# Variants of an antibody Fv against a Nannocystis protein

## The starting interface

The starting design was an antibody Fv directed at an RNA polymerase alpha subunit C-terminal domain-containing protein from Nannocystis. Every structure and binding effect described here was computed rather than measured.

Target sequence: MDERLDTLVEELEISVRSWNILHQAGIVYLGELVQWRPEDLLDRPSSGQKVVNELREYVTSLGFALGMELPEWKRPDGAPVARP

Starting design: VH: QVQLVESGGGVVRPGRSLRLSCAASGFTFSIFTMNWVRQAPGKGLEWVAYISQLGNTKYYRDSVKGRFTISRDDSKNTLYLQMNSLRTEDTAVYYCARSILIISSVSSSSYSKAVWGLGTTVTVSS VL: DIVMTQSPLSLSVTPGEPASISCRSSQSFPDSPPSRMRDWYLQKPGHSPQLLIYLASRRASGVPDRFSGSGSGTEYTLKISRVEAEDVGVYYCMQRSQYPRTFGQGTKLEIK

Modelled complex:
């Protein structure tokens, strides 16, 4: 399991708008973010294609993708994984 | 143990090219974003270029766009800066810099420590 | 480009006394983690820069707790509660909330 999945989303170099969407969705870790599909992120209040494109490009630059299945990944803080 | 070593600097005339290398050791190079930062003699720090972990996202300061290319070869743990069409204002010490990475499940100080090389000097003069 | 303006540009401090360096960014963002992508570096004489503070207020590994950072929006501050001889050098703030990443002009700290 890639250790970078335990990165807090507050450490990500993304826009304020994108961060607000992740925060409101309860997404705290990169391992949560990458499990959300583009359409699920698009459905969030105040979301838009620009946010989804930014987030997809960002995780892709790290070697991940949106919509990954990570059944064995657990949040480092033990809280339930944020799902759509 | 975590180390970055730059090389490839030198004295060249305007219009010429140089290729800087930055050899990384003591850490997993492929998971870090990398930057080049320069410092002209007696001046402050100036960011030059960024490359993502996969190498597929690159950013440059405007004054070097089209002339400089950042790249990485993870199989060799090496970061590069190809500098073409050099100008006198490119004269500086060039540092390679590793970002920090804060991973909640790993409390290693080596991941959360910013690492800079000692720099390599580029002098562009006629 | 986001312009980072440091104040003061030079600071002379008696050992054991506090010091404060401010950094103003030319653009303001809502208070949130991306808007706090503000880091502080120290470059000691003859050395490459070392990170002191990231995300405006978090100390980097190995940095003494006499260094602290704060701020939001356009104003960010580095404080040293008790300056020591080893703190001599040039301090830079840096923003990484937008490309190009930009540094302040630097603040030279000296001992009186």

Binder residues carry the prefix H: (heavy) or L: (light), and target residues have none. Numbering runs sequentially along each chain.

CDR-H3 lay against E3, R4, D6 and E11, while CDR-H2 met S61, L62 and G63 at the end of a helix. CDR-L1 rested on W19 through L:S32, L:P33 and L:P34. Light-chain arginines faced an acidic stretch, with L:R58 forming salt bridges to E10 and E11, and L:R96 and L:R101 to E13.

## The heavy-chain loops and the acidic stretch

H:N56→S/H:I103→L/L:M37→R came out far ahead of the start in the prediction and became the working design. H:N56 had only grazed T60 and S61, whereas the serine hydrogen-bonded to E57 through both backbone and side chain. H:103 moved from E3 and D6 to R4 and L62. L:37 exchanged packing against E11 and E13 for a hydrogen bond to the I14 backbone, bringing a positive charge to an acidic surface. The pose also shifted, with H:S52 reaching E57, H:Q53 meeting Y58 and H:I31 meeting L62, so no single mutation could be credited.

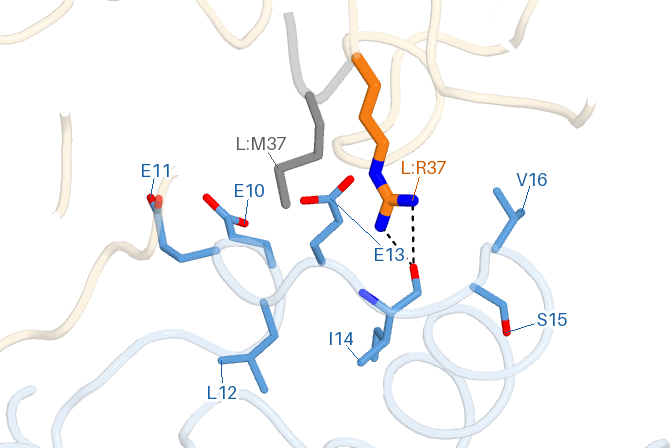
L:M37→R beside target residues E10 to V16, with the old side chain gray, the new one orange and the target blue. Each close-up shows one of several predicted models, with close polar atoms joined by dashes; a bond that most other predictions lack is treated as absent in the text.

H:L101→I/H:S104→T/L:R101→Y was predicted to be very harmful. In the working design, H:S104 hydrogen-bonded to E3 and T7, L:R101 paired with E13, and H:L101 brushed Y58 and L62. The candidate could not be placed reliably, so a lost charge pair and awkward β-branching in CDR-H3 remained only possible causes.

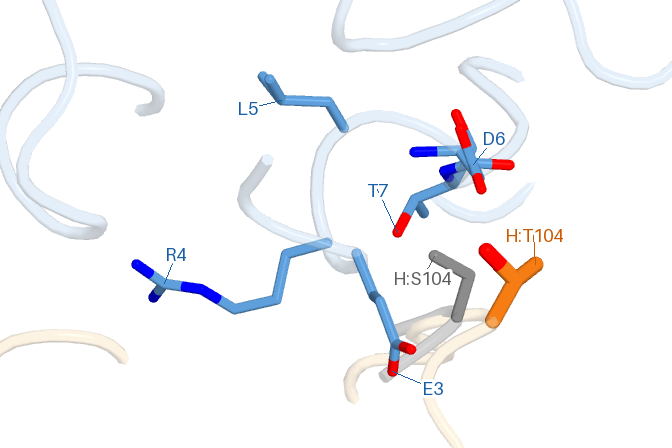
H:S104→T with target residues E3 to T7.

H:T57→V/H:S105→K/L:P33→W underperformed in silico. Each new side chain added contact: the valine with K50, N53 and E54, the lysine with E3, and the tryptophan through a hydrogen bond to the E10 backbone. However, H:I31 left L62 and L:S32 left W19, losses that may have outweighed those gains.

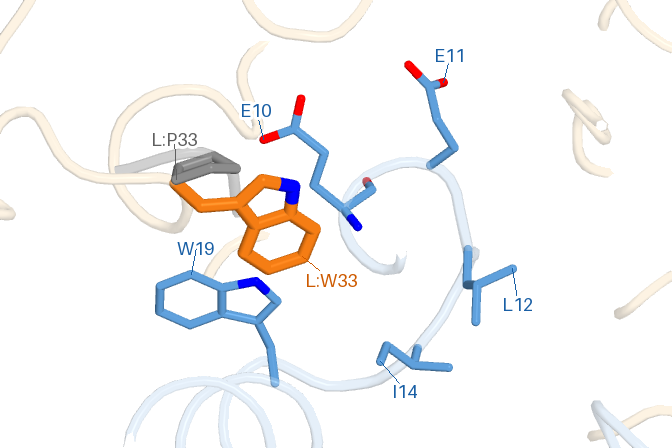
L:P33→W near target residues E10, I14 and W19.

H:G55→A/H:L101→V/L:R58→N was expected to hurt severely. The H:G55 backbone had hydrogen-bonded to E57, and L:R58 had formed a salt bridge with E11. No dependable pose emerged. Alanine may have strained the CDR-H2 turn, while asparagine removed a charge and valine shortened the reach toward Y58 and L62.

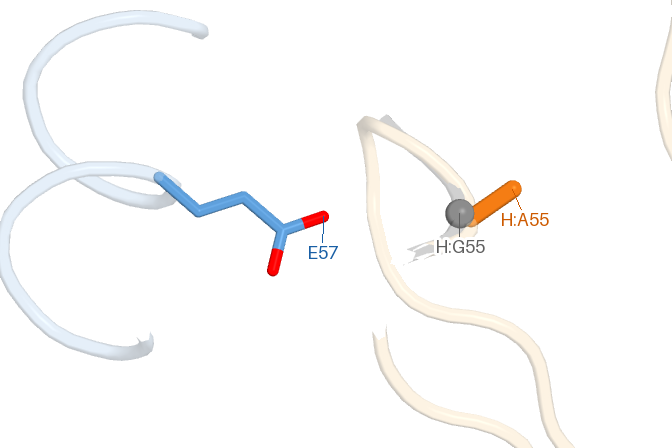
H:G55→A beside target residue E57.

H:L103→D/H:S104→R/H:V106→T fell far behind in the prediction. The aspartate gave up leucine's contact with L62 and put a negative charge close to E3, a plausible source of repulsion. H:R104 still lay against D6 but lacked the serine's hydrogen bonds, and H:106 stayed clear of the target. New contacts elsewhere with T7, E10 and E11 did not compensate.

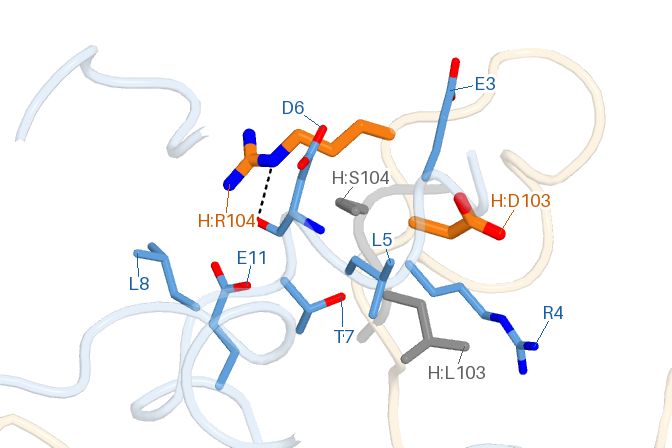
H:L103→D and H:S104→R among target residues E3, R4, D6 and T7.

## The rim and the W19 patch

H:T57→R/H:S105→R/L:R96→Y was predicted to be harmless but no improvement, and was not kept. H:R57 gained a salt bridge with E54, while L:Y96 replaced the one to E13 with simple packing, and H:R105 found no lasting partner. The changes may have cancelled, or each may have mattered little.

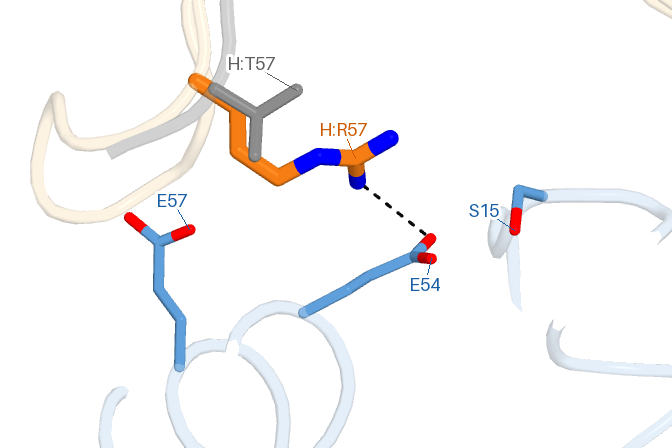
H:T57→R with target residues S15, E54 and E57.

H:S30→K/L:S32→P/L:L55→I came out about level in silico, leaving the working design unchanged. H:30 still skimmed S61, L:32 loosened its contact with W19, and L:55 lost a marginal one with E11. These peripheral positions appeared tolerant.

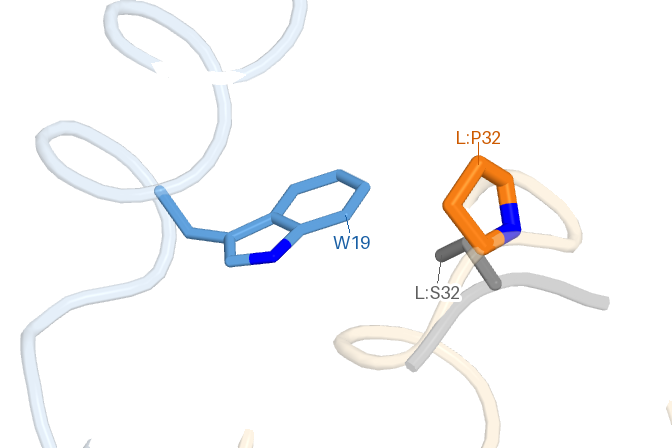
L:S32→P next to target residue W19.

H:Q53→D/H:L103→Q/L:P34→H underperformed by a wide margin in silico. The original residues had covered Y58 and S61, R4 and L62, and V16 and W19, respectively. More polar replacements probably suited these partly hydrophobic surfaces poorly, although the candidate's placement was too uncertain to confirm this.

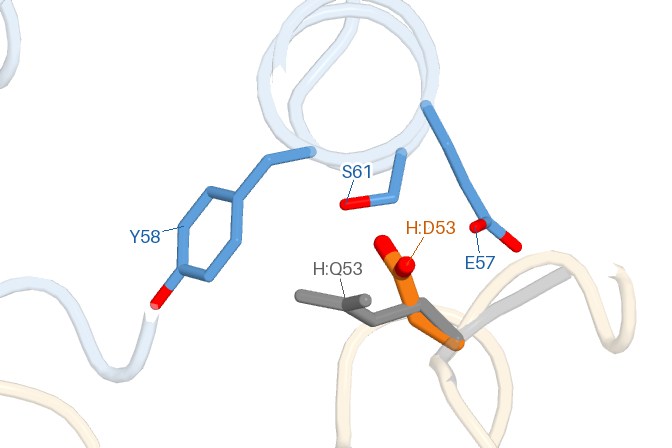
H:Q53→D laid onto the earlier design's pose, near target residues E57, Y58 and S61.

## The light chain at E11 and E13

L:R101→K was predicted to be harmless, with no gain, and was not carried forward. Lysine preserved the salt bridge to E13, suggesting that positive charge mattered more here than arginine's particular shape.

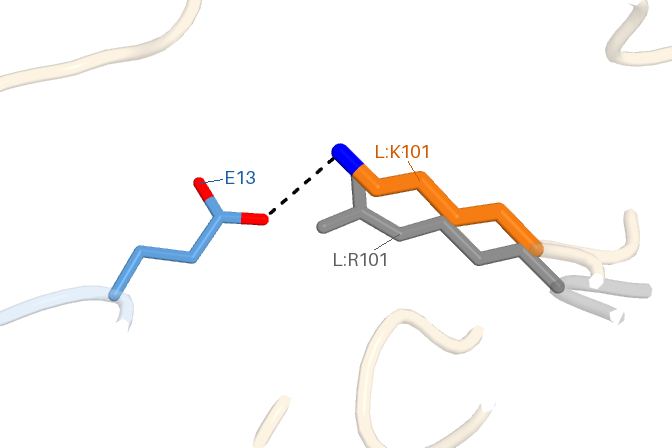
L:R101→K facing target residue E13.

L:R96→Q outperformed the working design in silico and replaced it. The glutamine gave up the salt bridge to E13 and made no stable contact of its own, while H:T33 gained a hydrogen bond to that glutamate. With L:R101 still paired to E13, the exchange may have eased crowding of positive charges in this setting.

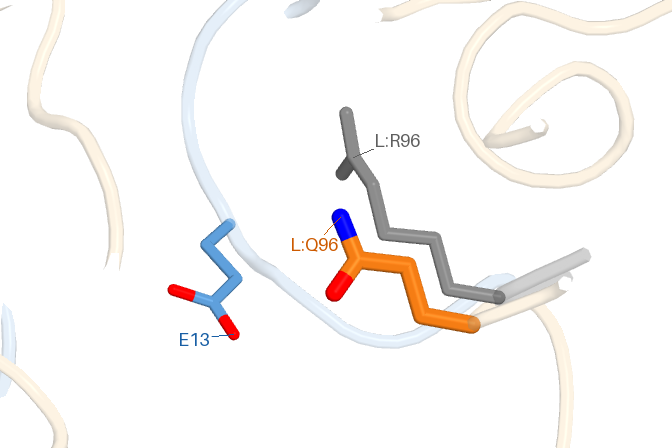
L:R96→Q near target residue E13.

H:S30→T/L:R58→G/L:R101→Y was expected to hurt. H:30 remained at the fringe of S61, but the salt bridges from L:R58 to E11 and from L:R101 to E13 both disappeared without replacement. Their loss was the likeliest cause, though their shares could not be separated.

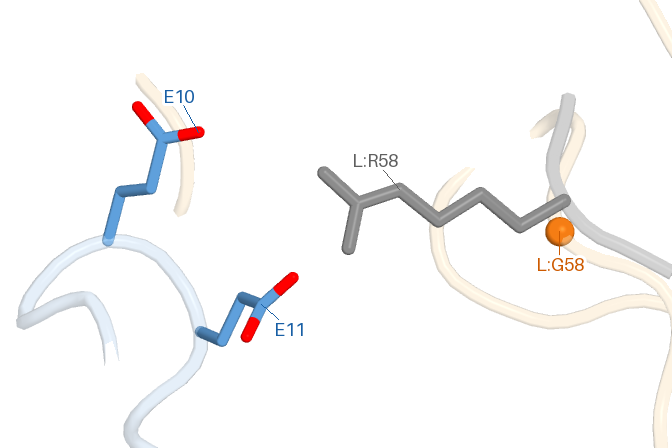
L:R58→G with target residues E10 and E11.

## CDR-H3, CDR-L3 and the E57 helix

H:S104→R/H:V106→S/L:S97→V was predicted to be helpful and became the working design. H:R104 kept the contacts with D6 and T7 and added a backbone-to-backbone hydrogen bond with R4. H:106, previously free of the target, made a backbone hydrogen bond to E3, while L:97 still only brushed V16. Because the new bonds used main-chain atoms, a better-seated loop was a plausible explanation. H:R104 had also appeared alongside H:D103, so that earlier setback did not mean arginine was generally unsuitable here.

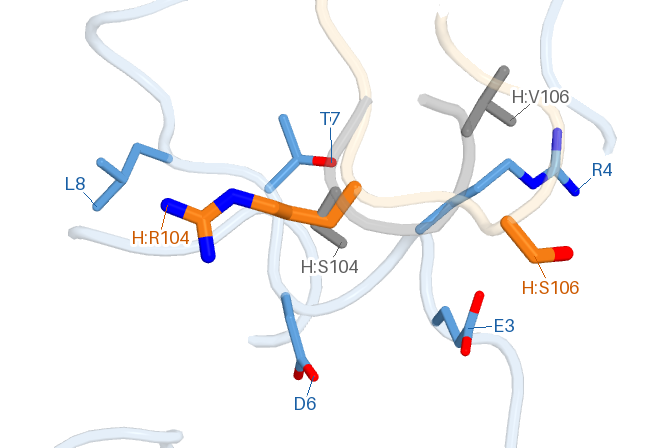
H:S104→R and H:V106→S beside target residues E3, R4, D6 and T7.

H:L54→K came out behind in the prediction. Lysine retained the backbone hydrogen bond to E57 and the contacts with E57 and S61 but lost T60, and the bond from H:S106 to E3 also lapsed. Leucine's branched, nonpolar side chain probably fitted this helix face better.

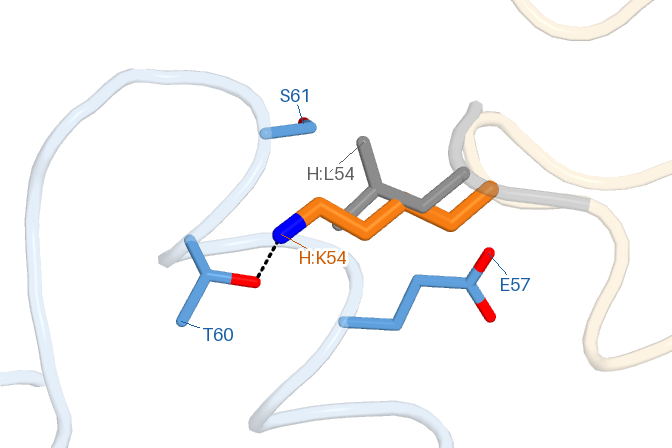
H:L54→K against target residues E57, T60 and S61.

L:Q96→R was expected to help and was adopted into the working design. The restored arginine lay against E13 and re-formed its salt bridge, while H:T33 lost its hydrogen bond. Opposite mutations had thus each been favored, in backgrounds differing at H:104, H:106 and the adjacent L:97. The preference may have depended on that context, but the contacts did not explain the reversal.

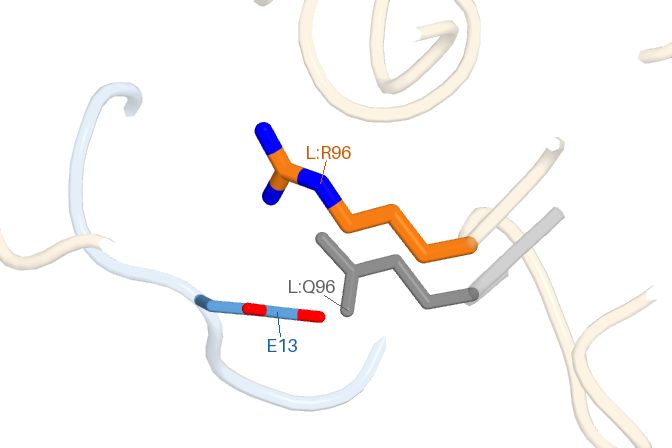
L:Q96→R beside target residue E13.

H:S56→N underperformed in silico. Asparagine kept the backbone hydrogen bond to E57, but its side chain merely rested against the glutamate instead of bonding to it. This isolated reversion suggested that serine's short hydroxyl group was better placed to meet the carboxylate.

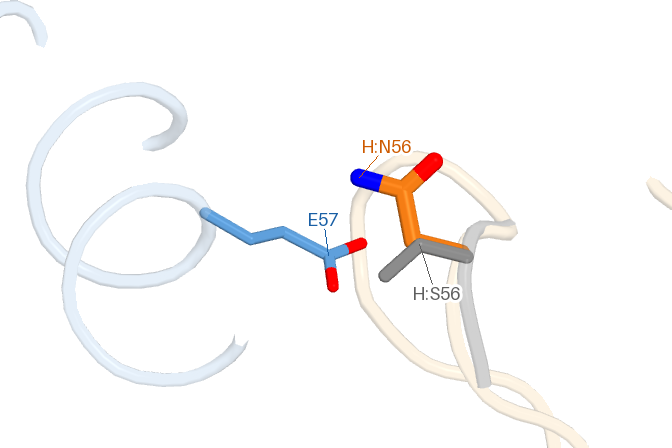
H:S56→N next to target residue E57.

H:S52→L/H:Q53→N/H:R104→S was predicted to be strongly harmful, and no credible complex was obtained. Leucine removed a hydroxyl that had bonded to E57, and asparagine shortened the side chain lying on Y58 and S61. Serine at H:104 had supported the D6 and T7 contacts in earlier working designs, so the CDR-H2 mutations were the likelier causes.

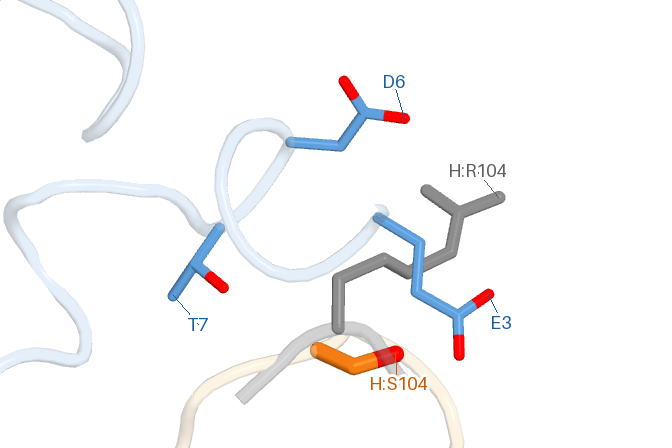
H:R104→S with target residues E3, D6 and T7.

## The whole interface

The best design overall was the one produced by L:Q96→R, which came out far ahead of the start in the prediction and had a confidently modelled interface. It differed from the start by H:N56→S/H:I103→L/H:S104→R/H:V106→S/L:M37→R/L:S97→V.

Final design: VH: QVQLVESGGGVVRPGRSLRLSCAASGFTFSIFTMNWVRQAPGKGLEWVAYISQLGSTKYYRDSVKGRFTISRDDSKNTLYLQMNSLRTEDTAVYYCARSILILRSSSSSSYSKAVWGLGTTVTVSS VL: DIVMTQSPLSLSVTPGEPASISCRSSQSFPDSPPSRRRDWYLQKPGHSPQLLIYLASRRASGVPDRFSGSGSGTEYTLKISRVEAEDVGVYYCMQRVQYPRTFGQGTKLEIK

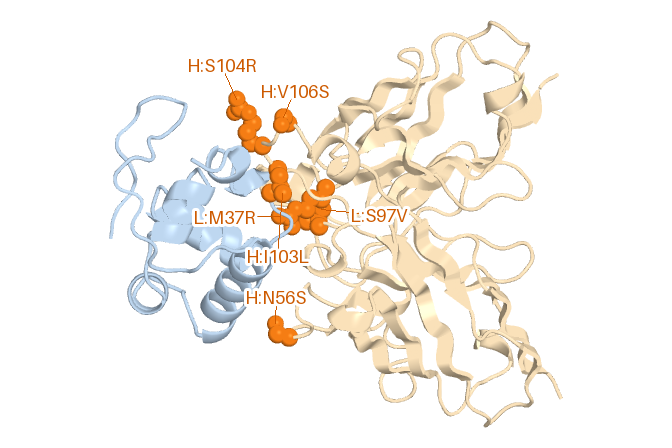
The whole final complex, with the target pale blue, the binder pale orange and the side chains that differ from the start as orange spheres.

The predictions favored a compact CDR-H2 around E57, with small hydroxyl side chains at H:52 and H:56, glycine at H:55, and H:Q53 and H:L54 lying along the helix. In CDR-H3 they favored a nonpolar H:103 against R4 and L62, and residues at H:104 and H:106 that let the backbone bond to E3, R4 and T7.

On the light chain, they favored prolines at L:33 and L:34 over W19, and positive side chains at L:37, L:58 and L:101 facing E11 to I14. Lysine served as well as arginine at L:101, whereas the preference at L:96 varied with the background.

The changes to avoid, several of them tested only in combination, were acidic or polar residues at H:103, lysine at H:54, added bulk around E57, and loss of positive charge at L:58 or L:101. Extra contacts at the rim brought no predicted advantage in the candidates that made them.